Scientist: What is the starting design, and how does it sit?

Colleague: It is an antibody Fv against an invasin domain 3-containing protein from Escherichia albertii. The structures and binding effects, however plausible, are computed rather than measured.

Scientist: Here are the sequences, numbered sequentially along each chain, with HC for the heavy chain and LC for the light.

Target: MSLNSAITLDRTEYAAGELITVTVTLRDAQGNAVPDGAALLSGSSVTVEGADGPSGSWTGTDGTYTATWRAKTAGDDYHATLKL

Starting design: VH: EVQLVESGGGLVQPGGSLRLSCAASGFTFSSYKMSWVRQAPGKGPEWVANINLSGGSTHYVDSVKGRFTISRDNAKNSLYLQMNSLRAEDTAVYYCARIARNGAPMDYWGQGTLVTVSS VL: DIQMTQSPSSLSASVGDRVTVTCRASEFVDTRLNWYQQKPGKAPKVLIYAAILLQSGVPSRFSGSGSGTDFTLTISSLQPEDFATYYCQQNYSKRWTFGQGTKLEIK

Modelled complex:
């Protein structure tokens, strides 16, 4: 199954210890939202270099899901990546 | 409503200097990274520089390094571009742009100010 | 720096047509790829960010796809107001770059 995905953060920079909210958007090949994507994300690899997490489970509906990380250091170049 | 208004453009000889200003309103200016983008006549946009929230971190396109300085004054809701040692190739419309928080596209742009570098 | 190459450079199409334009990055940019529309005399306006996400207020006939190095902007049913030049732009590296543009003319 081929999916289109996007991954974004809630801010462009963080203080040390600040929470990072990661949002993943999942769509099928036709552009429709993937329901129940939290289960797919639980079986996949999402990383934020330089941050600890995820803290808890993915939550969300209708193709948009969030989880939190915690920044280890202050920075303005955090990236999130998704491997499905 | 978000507004960005550039000023300070004009005609200048090669080797001259100009300082561009961008007045921001309608949002919390100090919470957003900002950008300058230029567009030469008949060409596509070219990113010039970015600045973080505090002004402590900046990045430039290679062609302007050492000549241009991006800065901000959060108390005055203003972004600046100091342009020194201007060259004919710097001729362009200069846009001020706000960098969105959630994926960092430039989500609001000013109307632009024209800089012409000519003998 | 990461070069962004758009194809085609220009095209003509009729109202109601499905239009596809592409953007190729010279290096991996993940999904940090944005699409802008620019009309004559105006600043660019963002349409799509993060490769696939529609900016607020942008009509749903616009969509984006791709990741890594190859990206596509699609207009599902072309409207007269879609006459413009379209640019891709990467914000993966600290030095941002735009494609050279695709000019879309309406017949």
């Amino acid at each position: 199954m081929s999916l289109n995905s996007a991954i974004t953060l809630d801010r462009t920079e963080y203080a040390a210890g600040e929470l990072i909210t990661v949002t993943v958007t999942l769509r099928d090949a036709q552009g429709n939202a993937v329901p129940d994507g939290a289960a797919l994300l639980s079986g996949s690899s999402v990383t934020v270099e330089g941050a600890d997490g995820p803290s808890g489970s993915w939550t969300g509906t209708d193709g948009t899901y969030t989880a939190t990380w915690r920044a280890k250091t202050a920075g303005d170049d955090y990236h999130a990546t998704l491997k499905l | 409503e978000v507004q960005l208004v550039e000023s300070g453009g004009g005609l200048v000889q090669p080797g001259g200097s100009l300082r561009l200003s961008c007045a921001a309103s309608g949002f919390t200016f100090s919470s957003y990274k900002m950008s300058w983008v230029r567009q030469a006549p008949g060409k596509g946009p070219e990113w010039v520089a970015n600045i973080n929230l505090s002004g402590g971190s900046t990045h430039y396109v290679d062609s302007v390094k050492g000549r241009f300085t991006i800065s901000r004054d959060n108390a005055k809701n203003s972004l600046y571009l100091q342009m020194n040692s201007l060259r004919a190739e710097d001729t362009a419309v200069y846009y001020c742009a706000r960098i969105a928080r959630n994926g960092a596209p430039m989500d609001y742009w000013g109307q632009g100010t024209l800089v012409t570098v000519s003998s | 720096d990461i070069q962004m190459t758009q194809s085609p450079s220009s095209l003509s199409a009729s109202v109601g047509d499905r239009v596809t334009v592409t953007c190729r990055a010279s290096e991996f940019v993940d999904t940090r790829l944005n699409w802008y529309q620019q009309k004559p005399g105006k600043a660019p306006k963002v349409l799509i960010y993060a490769a696939i996400l529609l900016q607020s207020g942008v009509p749903s006939r616009f969509s984006g796809s791709g990741s890594g190095t190859d990206f596509t902007l699609t207009i599902s049913s072309l409207q007269p107001e879609d006459f413009a030049t379209y640019y891709c732009q990467q914000n993966y590296s600290k030095r941002w770059t735009f494609g050279q543009g695709t000019k879309l003319e309406i017949k």

Colleague: Residues labelled HC or LC are the binder's; the rest are the target's. HC meets loop residues Thr12, Glu13 and Asp76. LC lies across strand residues Asn4 to Ala6, Thr25 and Arg27, and reaches loop residues Asp77 and His79.

Scientist: What about HC Lys33 to Arg, HC Asn52 to Thr and LC Asp30 to His?

Colleague: HC Lys33, in CDR-H1, rests on Thr12 and Asp76, hydrogen-bonding to the latter's backbone. HC Asn52 grazes Glu13 and Asp76, and LC Asp30 grazes Thr81. Predicted affinity falls. HC Thr52 gains packing, but HC Arg33 loses Asp76, which may be the cost.

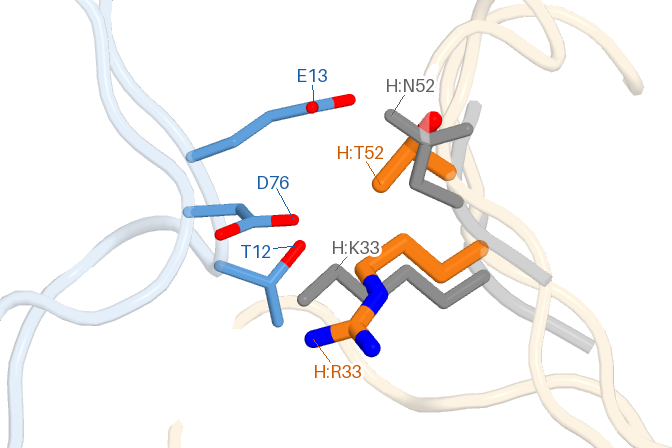
HC Lys33 to Arg and HC Asn52 to Thr near Thr12, Glu13 and Asp76, with old side chains gray, new ones orange and target residues blue. Only one of the repeated predictions is pictured each time, with dashes for its possible hydrogen bonds; the discussion ignores those that don't recur across predictions.

Scientist: And HC Leu53 to Ile, HC Asn102 to Arg and LC Leu53 to Arg?

Colleague: HC Leu53 leans on Glu13, HC Asn102 brushes Thr8 and Leu9, and LC Leu53 covers Ala6 and Thr25. This variant is less likely to bind, by the model. LC Arg53 hydrogen-bonds to Thr25 but leaves Ala6, perhaps a poor trade for nonpolar cover.

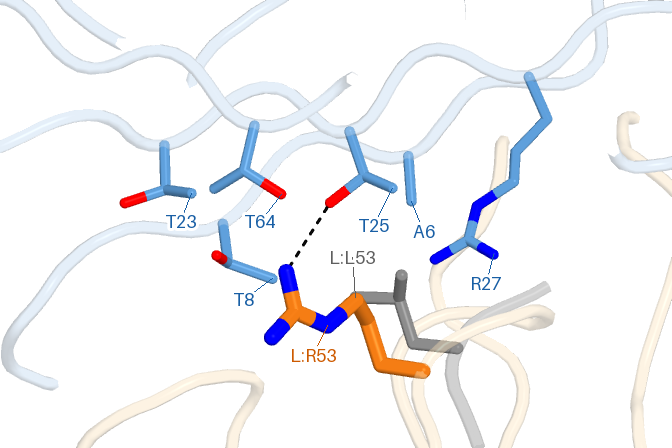
LC Leu53 to Arg near Ala6, Thr25 and Arg27.

Scientist: Suppose we combine HC Lys33 to His, LC Arg32 to Gln and LC Ile52 to His?

Colleague: HC Lys33 holds Thr12 and Asp76, and LC Arg32 lies against His79. LC Ile52, in CDR-L2, spans Asn4 to Ala6 and makes a backbone hydrogen bond to Arg27. Predicted affinity falls sharply. No reliable placement emerges, so contacts cannot identify the cause.

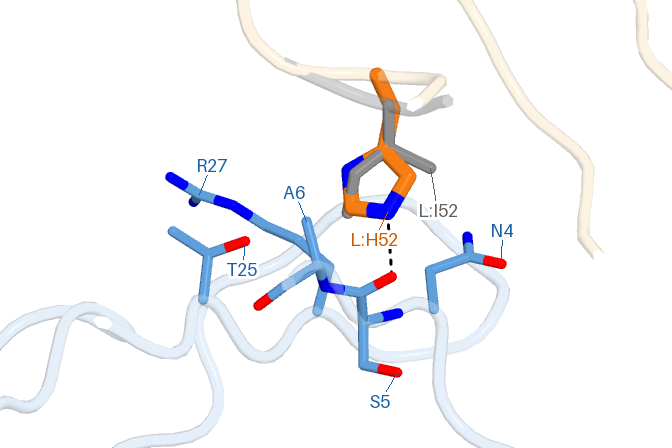
LC Ile52 to His near Asn4, Ser5, Ala6 and Arg27.

Scientist: What does HC Gly103 to Lys do alone?

Colleague: This CDR-H3 glycine has no lasting target contact. The variant is far less likely to bind, by the model. The lysine only skims Leu9; the loop may need glycine's small size or backbone freedom.

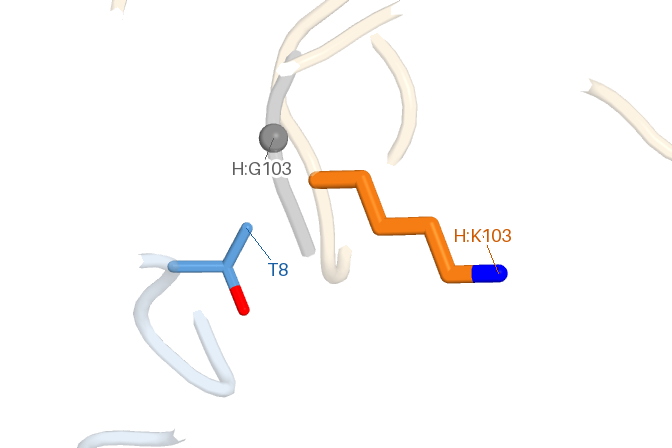
HC Gly103 to Lys near Thr8.

Scientist: How about HC Gly103 to Leu, with HC Ala100 to Gly and LC Asp30 to Ser?

Colleague: Beside the glycine, HC Ala100 just reaches Thr12, while LC Asp30 grazes Thr81. Predicted affinity drops steeply. HC Leu103 settles against Leu9 and other packing appears, so contacts don't explain it. Losing the glycine is again a suspect.

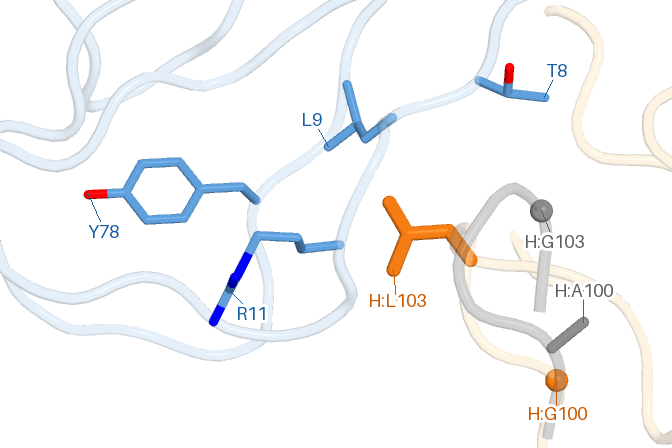
HC Gly103 to Leu and HC Ala100 to Gly near Thr8, Leu9, Arg11 and Tyr78.

Scientist: Take HC Arg101 to Lys, LC Asp30 to Gly and LC Thr31 to Val.

Colleague: HC Arg101 sits near the like-charged Arg11. In CDR-L1, LC Asp30 brushes Thr81, and LC Thr31 brushes Ser5 and Ile7. There is a large fall in predicted affinity. LC Ile52 loses its bond to Arg27 and LC Lys94 its salt bridge to Asp77, suggesting that the light chain shifts.

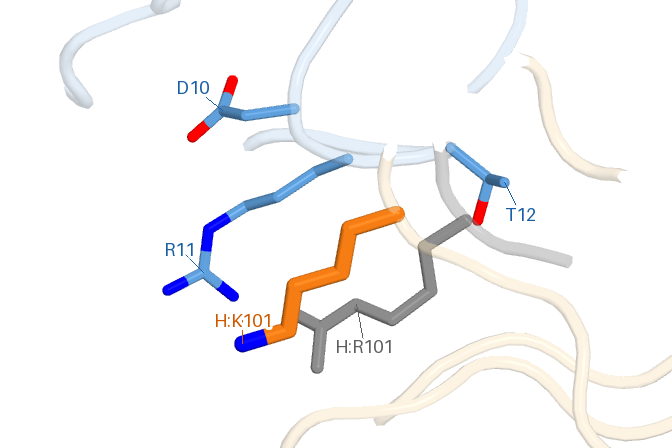
HC Arg101 to Lys near Asp10, Arg11 and Thr12.

Scientist: What of HC Asn52 to Ser, HC Leu53 to Ile and HC Asn102 to Thr?

Colleague: The CDR-H2 pair borders Glu13, and HC Asn102 skims Thr8 and Leu9. Predicted affinity holds about level. HC Ile53 adds a backbone hydrogen bond to Glu13, HC Thr102 meets Thr8, and HC Lys33 forms a salt bridge with Asp76, without evident benefit.

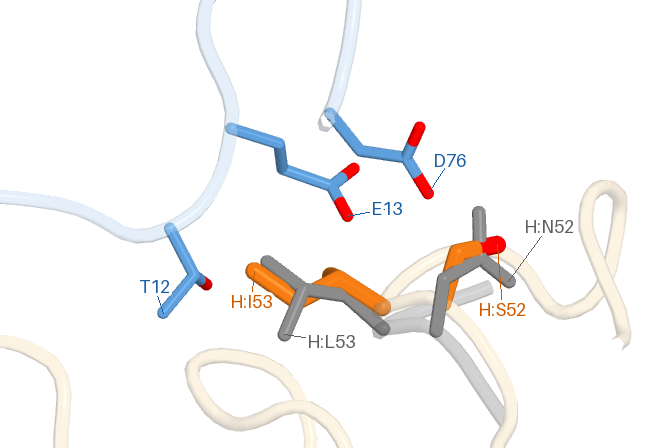
HC Leu53 to Ile and HC Asn52 to Ser near Thr12, Glu13 and Asp76.

Scientist: And HC Ala100 to Ile by itself?

Colleague: The alanine has only slight contact with Thr12. By the model, binding becomes less likely. Isoleucine gains nothing there, though neighbouring residues gain contacts with Leu9 and Asp10. Its bulk may distort CDR-H3.

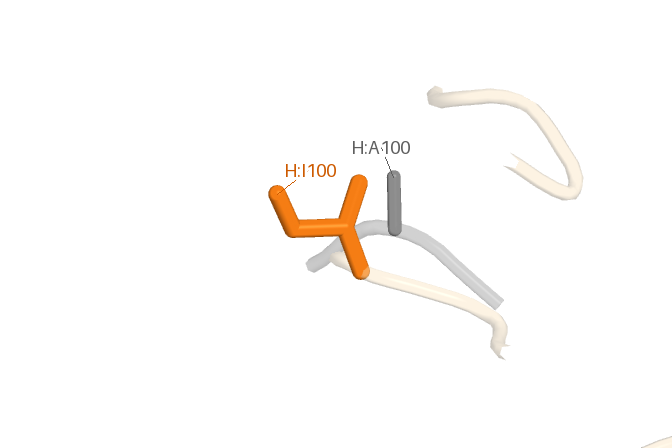
HC Ala100 to Ile, with no target residue close enough to show.

Scientist: What happens with HC Asn102 to Ile?

Colleague: The asparagine, in CDR-H3, lightly touches Thr8 and Leu9. Predicted affinity rises, and this becomes the working design. Isoleucine sits against Thr8 and Asp10, while HC Asn52 hydrogen-bonds to Glu13 and LC Arg32 to the Ala80 backbone. A branched, nonpolar side chain may seat this loop better.

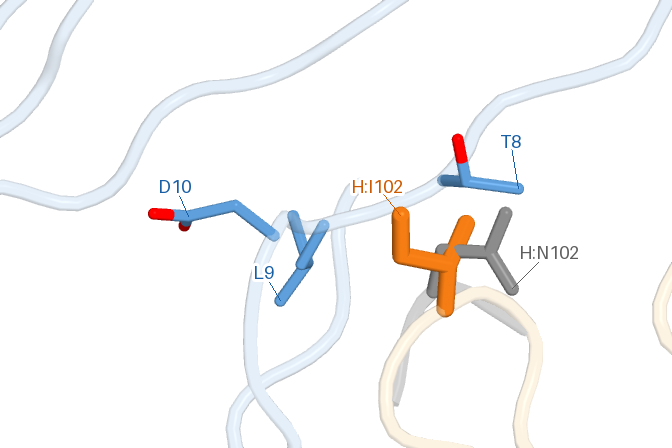
HC Asn102 to Ile near Thr8, Leu9 and Asp10.

Scientist: From there, HC Arg101 to Pro?

Colleague: The arginine now skims Leu9 through Thr12. Predicted affinity is essentially unchanged, so arginine stays. Proline skims the same stretch, LC Tyr92 gains packing on His79, and HC Lys33 loses its Asp76 bond. These shifts may cancel.

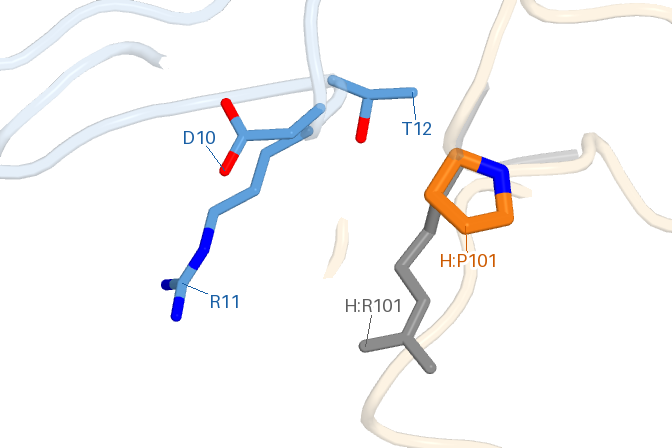
HC Arg101 to Pro near Asp10, Arg11 and Thr12.

Scientist: Consider HC Leu53 to Asn, HC Ile102 to Tyr and LC Ile52 to His.

Colleague: HC Leu53 contacts Glu13, HC Ile102 contacts Thr8 and Asp10, and LC Ile52 covers Asn4 to Ala6 and Arg27. The model makes binding much less likely and finds no dependable arrangement. Three aliphatic contacts change together, so the blame is uncertain.

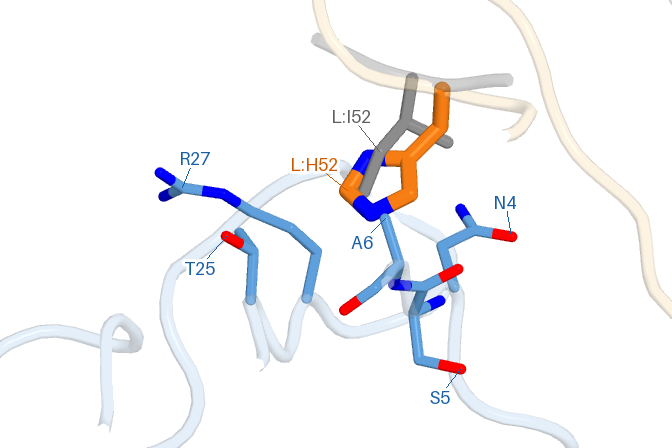
LC Ile52 to His near Asn4, Ser5, Ala6 and Arg27.

Scientist: What about HC Ile102 to Leu, LC Ala50 to Val and LC Ile52 to Tyr?

Colleague: Both isoleucines hold those same patches, and LC Ala50 grazes Ser5, Ala6 and Thr8. Predicted affinity plunges, again without a credible placement. Every variant with a ring at LC 52 behaves this way, hinting at a poor fit against the strands, though none isolates it.

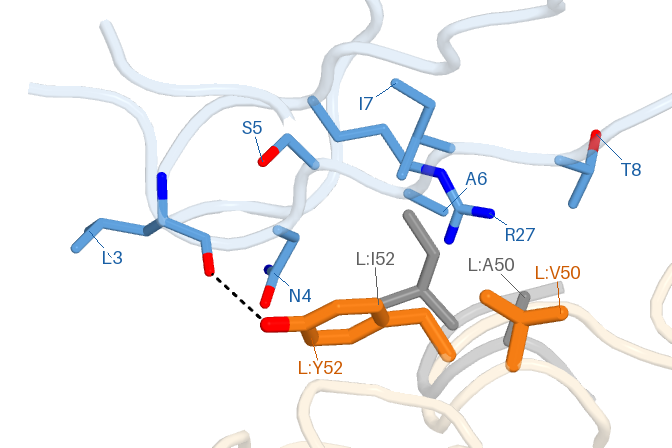
LC Ile52 to Tyr and LC Ala50 to Val near Leu3 through Thr8 and Arg27.

Scientist: And LC Lys94 to Arg?

Colleague: This CDR-L3 lysine forms a salt bridge with Asp77. The variant is about as likely to bind, by the model, and is not kept. Arginine preserves the bridge, so either positive charge seems to serve.

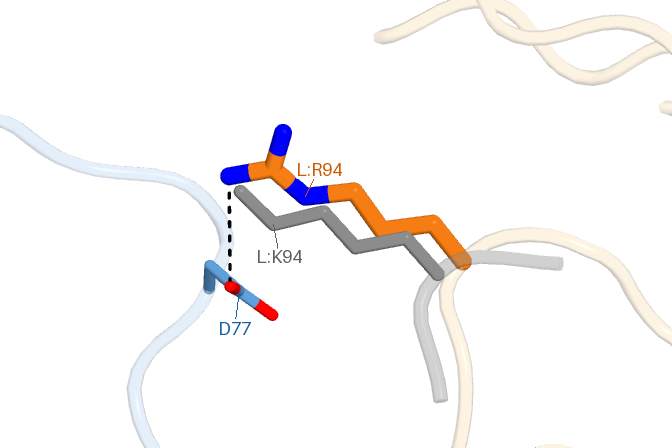
LC Lys94 to Arg near Asp77.

Scientist: Suppose HC Arg101 to Pro and LC Lys94 to Arg come with LC Trp96 to Tyr?

Colleague: HC Arg101 skims Leu9 through Thr12, LC Lys94 pairs with Asp77, and LC Trp96 has no persistent target contact. Predicted affinity rises, and all three enter the working design. LC Arg94 adds packing on Asp77, while HC Lys33 loses its Asp76 bond. LC Tyr96 stays off the target, so it may act indirectly, or the changes may cooperate.

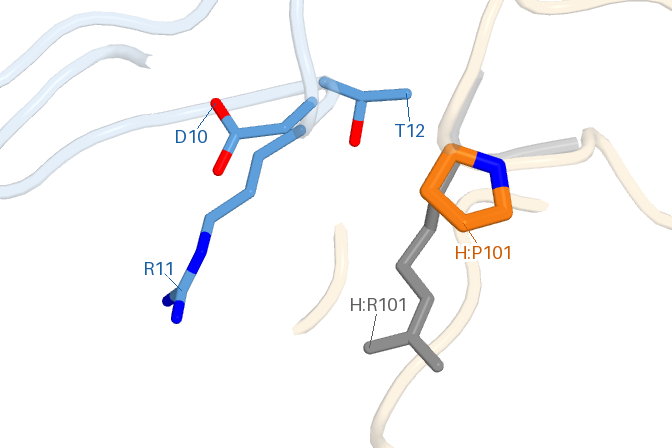
HC Arg101 to Pro near Asp10, Arg11 and Thr12.

Scientist: How do HC Ile102 to Asn, LC Tyr92 to Gln and LC Arg94 to Lys fare?

Colleague: They start against Thr8 and Asp10, His79, and Asp77, respectively. Predicted affinity hardly moves, and the working design stands. LC Gln92 loosens on His79, but LC Lys94 keeps the bridge. HC Asn102 hydrogen-bonds to Thr8, which may replace isoleucine's packing in this setting.

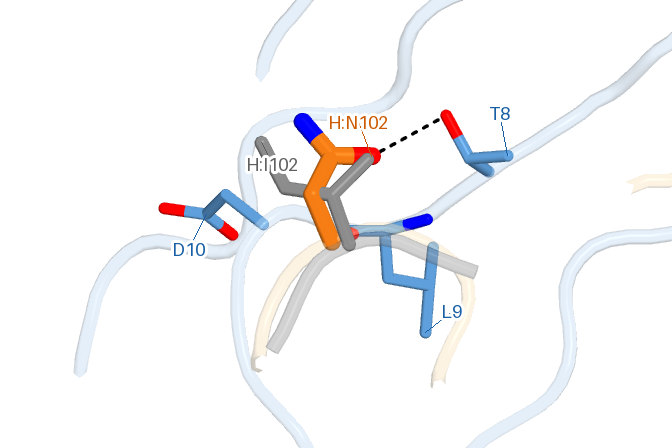
HC Ile102 to Asn near Thr8, Leu9 and Asp10.

Scientist: What does HC Ser57 to Asn do?

Colleague: The serine, in CDR-H2, hydrogen-bonds to Asp76. Binding is about equally likely, by the model, so serine stays. Asparagine merely brushes Asp76, suggesting that the bond contributes little.

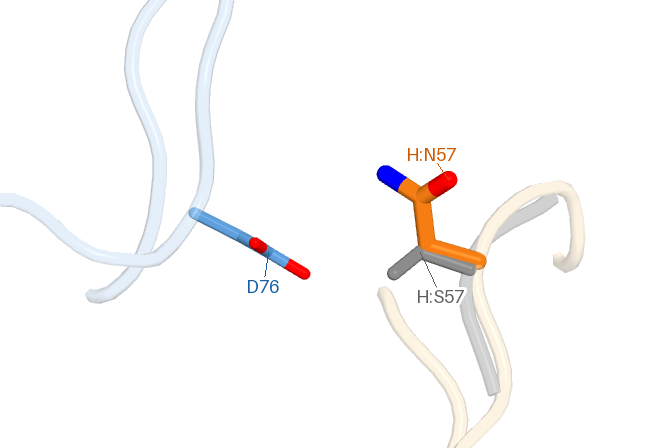
HC Ser57 to Asn near Asp76.

Scientist: And HC Ser57 to Asn with LC Asp30 to Glu and LC Arg32 to Gln?

Colleague: HC Ser57 bonds to Asp76, LC Asp30 grazes Ile7, Ala80 and Thr81, and LC Arg32 lies against His79 and hydrogen-bonds to it. This variant is more likely to bind, by the model, and becomes the working design. The longer LC Glu30 reaches Ile7, LC Gln32 keeps the His79 bond without a charge, and HC Asn57 bonds to Asp76, though LC Arg94 loses its Asp77 bridge. The CDR-L1 pair plausibly helps, but neither change is isolated.

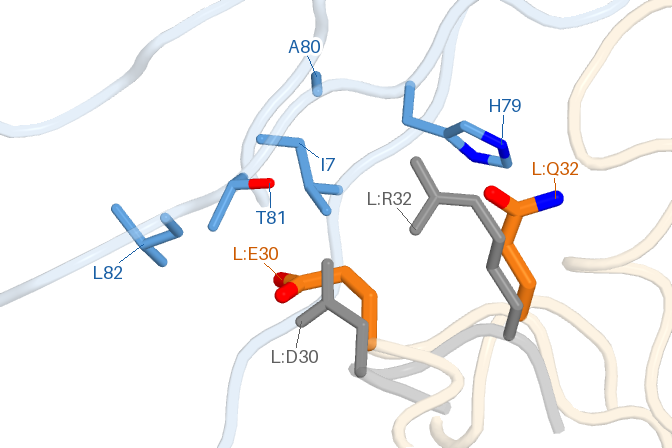
LC Asp30 to Glu and LC Arg32 to Gln near Ile7, His79, Ala80 and Thr81.

Scientist: Which design is best overall?

Colleague: That one, with predicted affinity far above the start and a confidently modelled interface. It carries HC Asn57, Pro101 and Ile102, and LC Glu30, Gln32, Arg94 and Tyr96.

Final design: VH: EVQLVESGGGLVQPGGSLRLSCAASGFTFSSYKMSWVRQAPGKGPEWVANINLSGGNTHYVDSVKGRFTISRDNAKNSLYLQMNSLRAEDTAVYYCARIAPIGAPMDYWGQGTLVTVSS VL: DIQMTQSPSSLSASVGDRVTVTCRASEFVETQLNWYQQKPGKAPKVLIYAAILLQSGVPSRFSGSGSGTDFTLTISSLQPEDFATYYCQQNYSRRYTFGQGTKLEIK

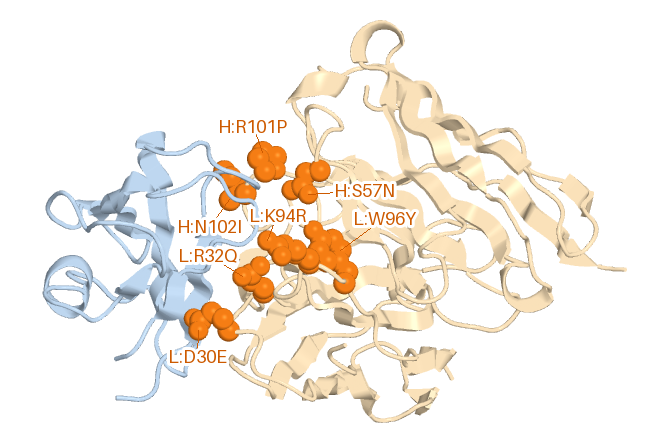
The final complex, target pale blue and binder pale orange, with side chains that differ from the start as orange spheres.

Scientist: So what does this target want from a binder?

Colleague: The predictions favor aliphatic side chains on its strands: LC Ile52 and Leu53 over Ala6, Thr25 and Arg27, and HC Ile102 near Thr8 and Asp10, although asparagine can serve there in one combination. LC Glu30 and Thr31 meet Ile7.

Around the loops they favor hydrogen-bonding partners: HC Asn52 for Glu13, HC Asn57 for Asp76, and LC Gln32 for His79, with LC Tyr92 alongside. HC Lys33 rests on Thr12. A positive charge at LC 94 suits the acidic pair; in the final model, arginine forms a salt bridge with Asp76 and lies against Asp77.

They disfavor replacing HC Gly103, adding bulk at HC Ala100 and, less certainly, putting a ring at LC 52. Extra contacts alone do not reliably raise predicted affinity.